The target was a DUF982 domain-containing protein from Xanthobacteraceae.

Target sequence: MKSIDISRHTDFRPQPVQIRVGSEDIEVRSLNCAIDLIRSLRHDRLGNYAEMLLVQLEAAREPEQQAKAWTAFRTWSTACGLDAQIARAA

Starting minibinder sequence: SIEELARRIRSIGEIAARPRLSDADYRQIRSVLREAAYLSEHDPEFRRRMSDEAQQYLDFALNLLNREDLSDPDTAEQVKRSTTLFVRSFLQNN

Predicted structure:
């Protein structure tokens, strides 16, 4: 059975973010996708902030919490240089 | 004052734009960001000037400055990028 967290995230529809991993662009369209992306990255380069971000993303249940978690994910990805537009310009 | 902090915020944006940061540069950035974080938590007037986006860049930059190895080139670049993004976001609203 899928986890309760998956079902709680199905109504939230943020503006998608394009993330560059290696030479691929990945479209992240949901909090669950953001969680999966962060979990797939190598932890030794993410640091403690990515773990705190995961906790926030996994705990976001109400719409306001979900919007704040998305903002945190988007800003983190931009600051880390994972945003496809910033990675391309570099 | 909030005006003085805003000038210092603009200044660390200029520092972050340098190709390479000295230890003194990192200390200056950390000092200004710590003050901004303190005021964001304790001063309602300053808090109103801080967007959620600016707050997130601030929190990310301080986490790197306080917890990571600044000699690592990737960490150094992330500090510069997050500081620049914080400054840009803050100045757009002020």
């Amino acid at each position: 059975m899928k986890s309760i967290d998956i079902s709680r995230h199905t109504d939230f529809r943020p503006q998608p973010v394009q993330i560059r991993v290696g030479s691929e662009d990945i479209e992240v369209r949901s909090l669950n996708c953001a969680i999966d992306l962060i979990r797939s990255l190598r932890h030794d380069r993410l640091g403690n902030y990515a773990e705190m971000l995961l906790v926030q993303l996994e705990a976001a249940r109400e719409p306001e919490q979900q919007a704040k978690a998305w903002t945190a994910f988007r800003t983190w990805s931009t600051a880390c240089g994972l945003d496809a537009q910033i990675a391309r310009a570099a | 004052s909030i005006e003085e902090l805003a000038r210092r915020i603009r200044s660390i944006g200029e520092i972050a734009a340098r190709p390479r940061l000295s230890d003194a540069d990192y200390r200056q950035i950390r000092s200004v960001l710590r003050e901004a974080a303190y005021l964001s938590e304790h001063d309602p007037e300053f808090r109103r000037r801080m967007s959620d986006e600016a707050q997130q860049y601030l929190d990310f930059a301080l986490n790197l400055l306080n917890r990571e190895d600044l000699s690592d080139p990737d960490t150094a670049e992330q500090v510069k990028r997050s500081t620049t993004l914080f400054v840009r976001s803050f100045l757009q609203n002020n």

All structures and binding effects here were predicted by a model, and experiments might show something different.

Step 1 changed binder tyrosine 57 to lysine and asparagine 63 to histidine. Predicted binding was greatly reduced relative to the start. Tyr57 had rested against target Thr75 and Ala79, and Asn63 against target Tyr49. The variant could not be placed reliably on the target, and neither substitution could be blamed individually.

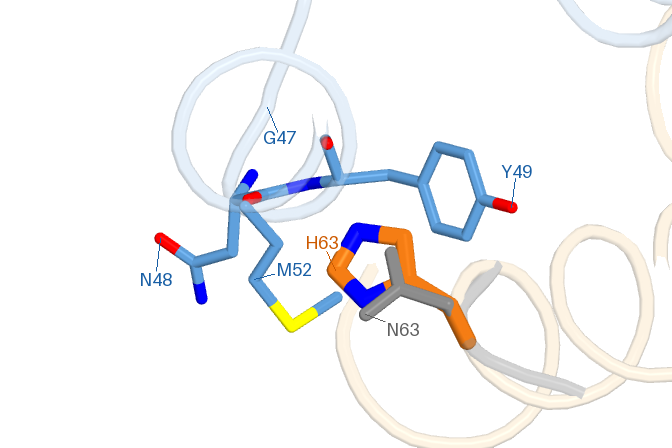
Asparagine 63 to histidine, overlaid on the earlier pose, with the old side chain gray, the new one orange, and target Asn48, Tyr49 and Met52 blue. In every panel, a dashed line is a polar contact in that particular model; the text counts only contacts that most of the models share.

Step 2, asparagine 63 to leucine with arginine 81 to lysine, was predicted to be severely damaging. Binder Arg81 had hydrogen-bonded to the backbone of target Ala79. Lysine keeps the charge with less reach, and leucine lacks asparagine's polar amide, but without a credible complex either explanation remained a guess.

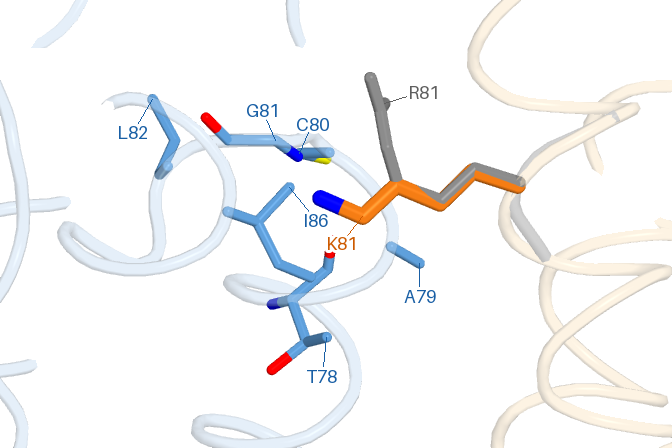
Arginine 81 to lysine, overlaid on the earlier pose near target Ala79, Cys80 and Gly81.

In step 3, changing arginine 67 to histidine improved predicted binding, and the variant became the current lead. Both side chains only grazed target Asn48, but binder Asn63 gained a hydrogen bond to that residue. The benefit may therefore have been indirect, with histidine letting its neighbor one helical turn away settle better.

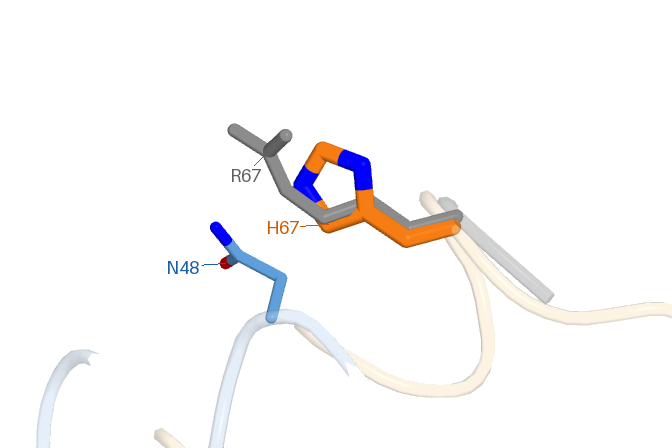
Arginine 67 to histidine beside target Asn48.

Step 4, glutamine 78 to isoleucine, left predicted binding essentially unchanged. Isoleucine kept the contact with target Cys80 and added target Leu46, while binder Asp52 gained a salt bridge to target Lys68. The extra contacts brought no clear advantage, and the current lead stayed as it was.

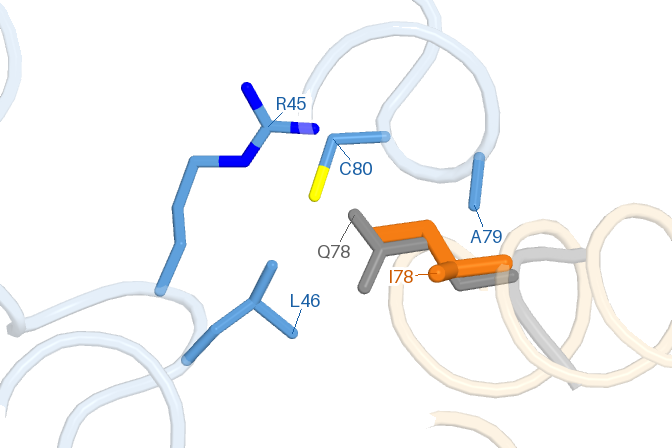
Glutamine 78 to isoleucine near target Leu46, Ala79 and Cys80.

Step 5 combined glutamine 56 to glutamate with arginine 81 to leucine, and predicted binding was sharply reduced. Binder Gln56 had hydrogen-bonded to target Tyr49 while lying against target Thr71, Ala72 and Thr75. No dependable pose emerged. A partly buried charge at 56 may have been costly, as may leucine's inability to replace the Arg81 hydrogen bond.

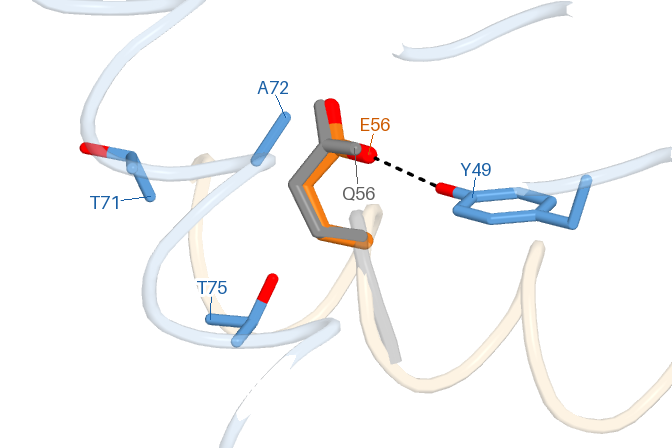
Glutamine 56 to glutamate among target Tyr49, Thr71, Ala72 and Thr75.

Phenylalanine 60 to leucine and serine 82 to tyrosine, paired in step 6, were predicted to be very damaging. Binder Phe60 had covered a hydrophobic patch of target Tyr49, Trp76, Ala79 and Cys80, whereas Ser82 had only brushed target Ala79. The variant's placement was uncertain, and this step could not separate shrinking one side chain from enlarging the other.

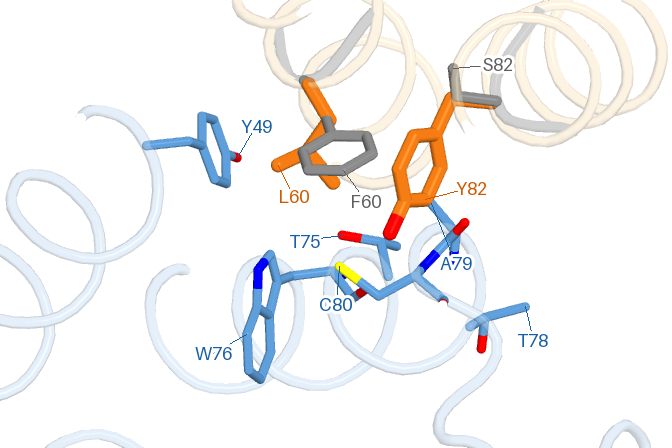
Phenylalanine 60 to leucine and serine 82 to tyrosine, overlaid on the earlier pose near target Tyr49, Trp76 and Ala79.

Step 7 changed tyrosine 57 to leucine and reduced predicted binding. Leucine still met target Thr75 but no longer reached target Ala79, and binder Glu53 lost its own contact with Thr75. The smaller, branched side chain seemed to cover this stretch of target helix less well.

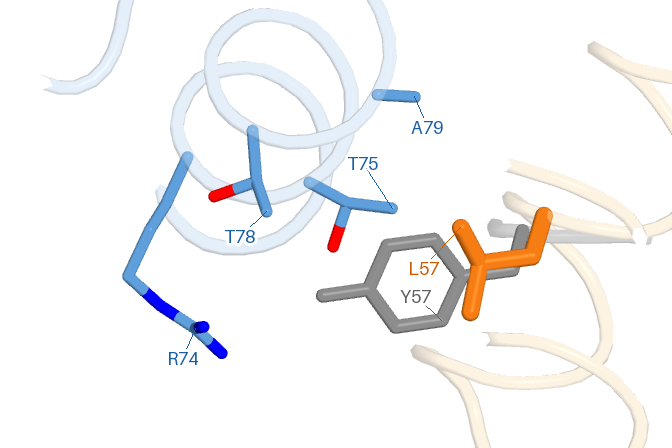
Tyrosine 57 to leucine facing target Thr75, Thr78 and Ala79.

With aspartate 52 to serine in step 8, predicted binding was greatly reduced. Binder Asp52 had made only glancing contact with target Lys68 and Thr71, and serine retained just the latter. The hydrogen bond from binder Asn63 to target Asn48 also disappeared. Losing a negative charge near the lysine may have mattered, though such light contacts hardly explained the size of the effect.

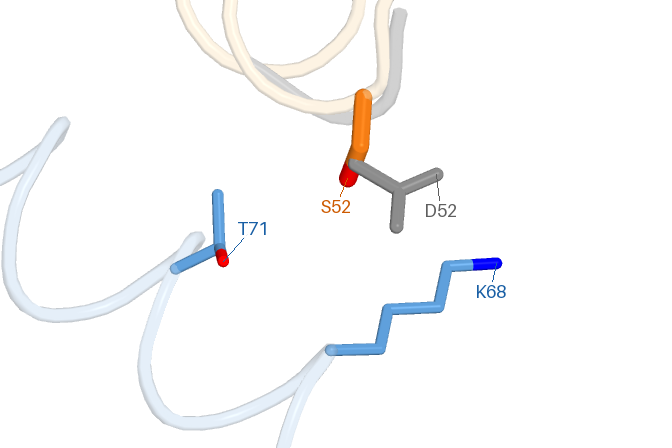
Aspartate 52 to serine near target Lys68 and Thr71.

Step 9, serine 82 to tyrosine alone, was predicted to be severely damaging. No reliable complex was obtained, possibly because the space beside target Ala79 could hold a serine but not an aromatic ring. This substitution was enough to account for step 6, leaving the effect of binder Leu60 open.

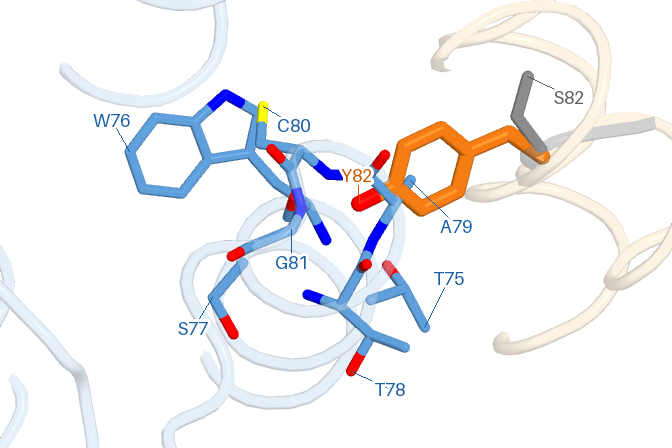
Serine 82 to tyrosine, overlaid on the earlier pose near target Thr78, Ala79 and Cys80.

Step 10 changed glutamate 53 to arginine and aspartate 59 to serine, strongly reducing predicted binding. Binder Glu53 had formed a salt bridge with target Arg74, while Asp59 had scarcely reached target Tyr49. Replacing an attractive pair with two positive charges was a plausible cause, but there was no trustworthy pose in which to check it.

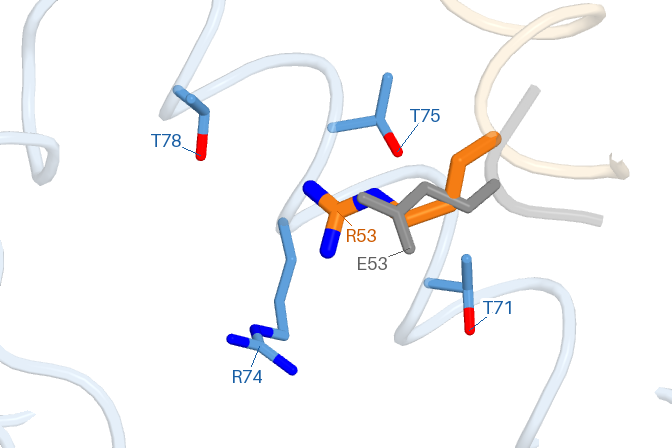
Glutamate 53 to arginine near target Arg74 and Thr75.

Step 11 changed glutamine 56 to alanine and aspartate 59 to serine. The pair was predicted to be advantageous, and both joined His67 in the current lead. Ala56 stayed against target Thr75 but gave up glutamine's broader contacts, including the hydrogen bond to target Tyr49. Ser59 remained marginal, and binder Glu53 slipped off target Thr75. These losses did not explain the gain, though a small residue at 56 may have eased the fit between helices. Neither substitution could be credited alone, but Arg53 became the likelier culprit in step 10.

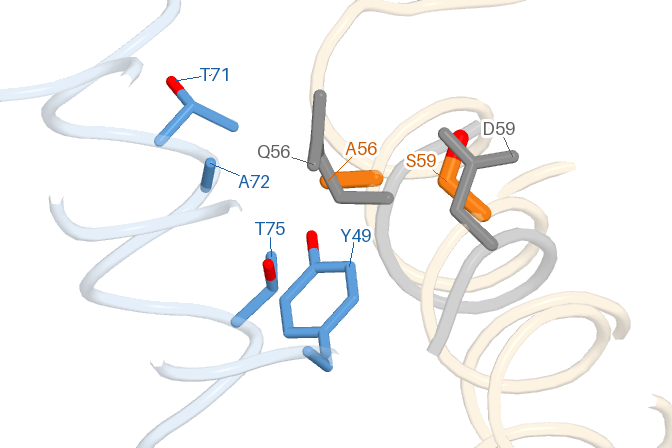
Glutamine 56 to alanine and aspartate 59 to serine near target Tyr49, Thr71 and Thr75.

In step 12, phenylalanine 60 to leucine with glutamine 78 to isoleucine improved predicted binding, and both were carried forward. Leu60 held on to target Tyr49 and Trp76 but released Ala79 and Cys80, which binder Ile78 covered along with target Leu46. The two aliphatic side chains appeared to share the hydrophobic patch. Ile78 had been merely tolerated in an earlier lead, so the benefit may have depended on the pairing, although Leu60 was never tested alone.

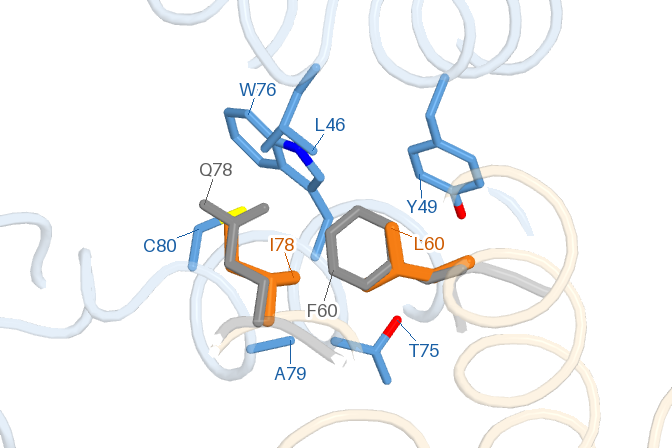
Phenylalanine 60 to leucine and glutamine 78 to isoleucine with target Leu46, Tyr49, Trp76, Ala79 and Cys80.

Asparagine 63 to tyrosine and arginine 81 to glutamine, in step 13, were predicted to be damaging. Tyr63 lay against target Tyr49 and Met52 but lacked asparagine's hydrogen bonds to target Asn48 and the Tyr49 backbone. Gln81 touched target Ala79 without bonding to its backbone, and binder His67 lost contact with target Asn48. Nonpolar contact apparently did not compensate for the missing hydrogen bonds.

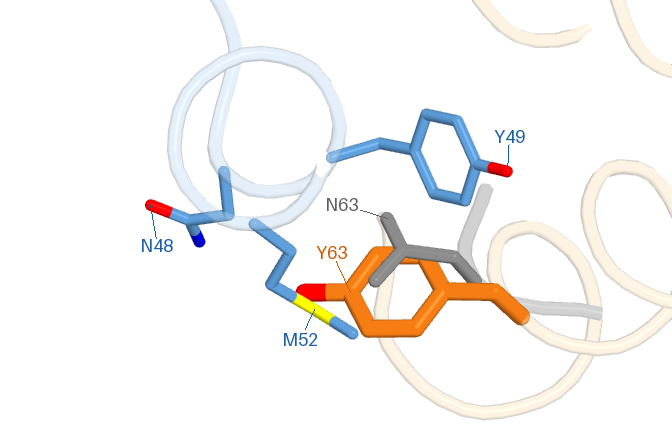
Asparagine 63 to tyrosine beside target Asn48, Tyr49 and Met52.

Step 14 changed tyrosine 57 to phenylalanine, and predicted binding was reduced. Both rings sat against target Thr75. The result suggested a role for the hydroxyl, their only chemical difference, but the contacts did not reveal what it was.

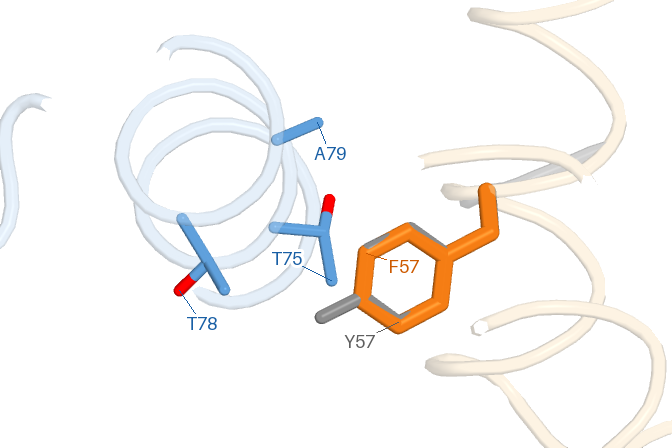
Tyrosine 57 to phenylalanine facing target Thr75, Thr78 and Ala79.

Step 15, alanine 56 to methionine with glutamate 68 to glutamine, was predicted to be highly damaging. In the current lead, Ala56 nestled against target Thr71 and Thr75, while Glu68, in a binder loop, skimmed target Leu46, Gly47 and Asn48. The variant found no convincing position. Crowding by methionine would agree with step 11, but the loop substitution could have contributed.

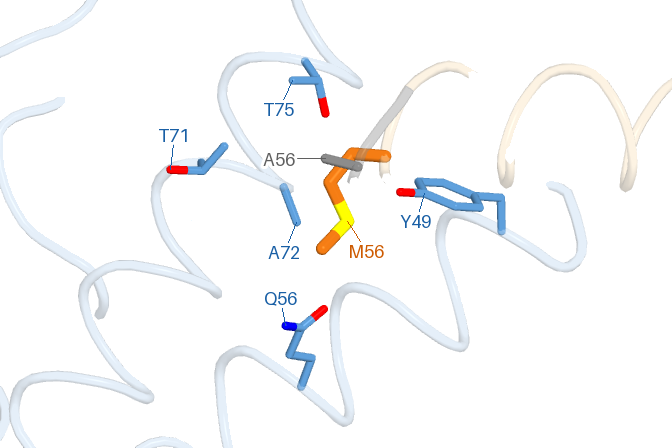
Alanine 56 to methionine among target Tyr49, Thr71, Ala72 and Thr75.

In step 16, asparagine 63 to valine and isoleucine 78 to tyrosine greatly reduced predicted binding. The complex was too uncertain to show new contacts. Valine's side chain could not supply the hydrogen bonds of binder Asn63, and tyrosine may have been too bulky for isoleucine's place against target Leu46, Ala79 and Cys80.

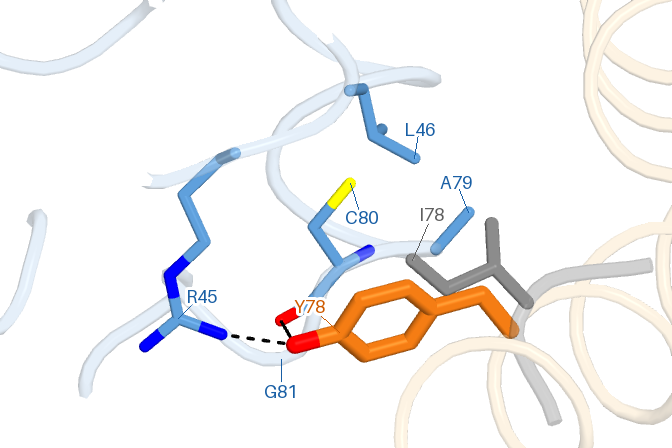
Isoleucine 78 to tyrosine near target Leu46, Ala79 and Cys80.

Step 17 paired aspartate 52 to glutamate with tyrosine 57 to tryptophan, and predicted binding was much reduced. The new residues still met target Lys68 and Thr75, respectively. Farther along the binder helix, however, Asn63 lost its hydrogen bonds and His67 left target Asn48. One or both larger side chains may have nudged the helix out of position.

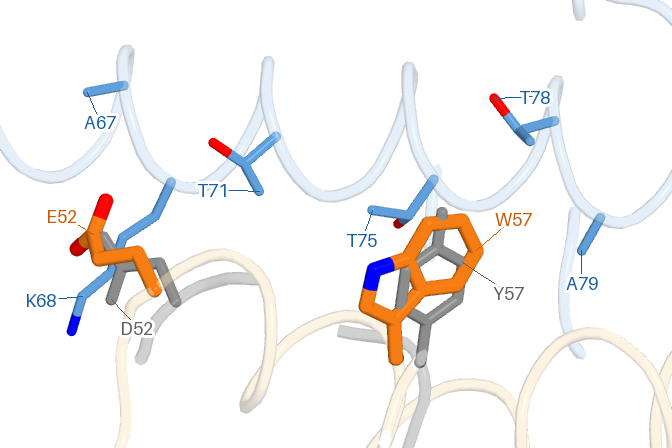
Aspartate 52 to glutamate and tyrosine 57 to tryptophan near target Lys68, Thr71 and Thr75.

Step 18, tyrosine 57 to arginine with asparagine 63 to leucine, was predicted to be severely damaging. As in step 1, no reliable pose remained after replacing both the ring against target Thr75 and the amide beside target Asn48 and Tyr49. Either loss could have been responsible.

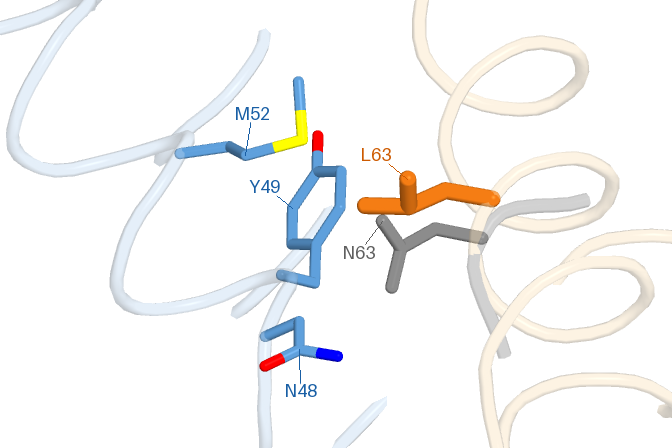
Asparagine 63 to leucine beside target Asn48, Tyr49 and Met52.

The best design was the lead from step 12, carrying Ala56, Ser59, Leu60, His67 and Ile78. Its predicted binding was greatly improved over the start, and its interface was modelled with confidence.

Final sequence: SIEELARRIRSIGEIAARPRLSDADYRQIRSVLREAAYLSEHDPEFRRRMSDEAQAYLSLALNLLNHEDLSDPDTAEIVKRSTTLFVRSFLQNN

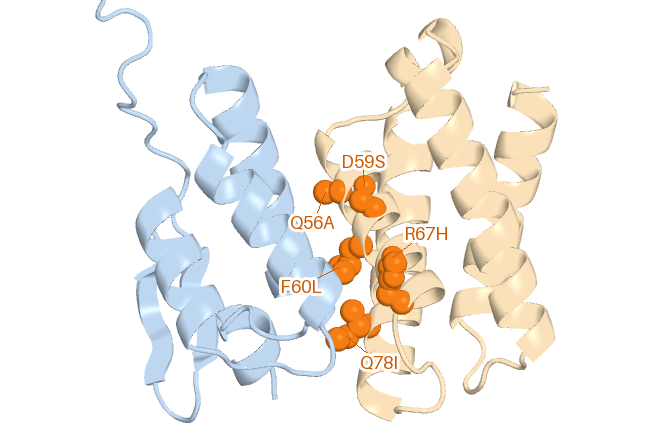
The final complex, with the target pale blue, the binder pale orange, and side chains that differ from the start as orange spheres.

Overall, the predictions favored a binder whose fourth and fifth helices presented a compact nonpolar center flanked by polar anchors. In the center, they favored a small Ala56 against target Thr71 and Thr75, with medium-sized Leu60 and Ile78 covering target Leu46, Tyr49, Trp76, Ala79 and Cys80. These gains came in pairs, Ala56 with Ser59 and Leu60 with Ile78. At binder position 57, against target Thr75, tyrosine was preferred to both leucine and phenylalanine.

At one end, the favored design kept acidic Asp52 and Glu53 facing target Lys68 and Arg74. At the other, the amide of binder Asn63 hydrogen-bonded to target Asn48 and the Tyr49 backbone, with binder His67 alongside, while binder Arg81 reached the backbone of target Ala79. The predictions argued directly against serine at binder position 52 and tyrosine at 82. On the weaker evidence of paired substitutions, they also disfavored a positive charge at 53, glutamate or methionine at 56, tyrosine at 78, and replacing Asn63 or Arg81.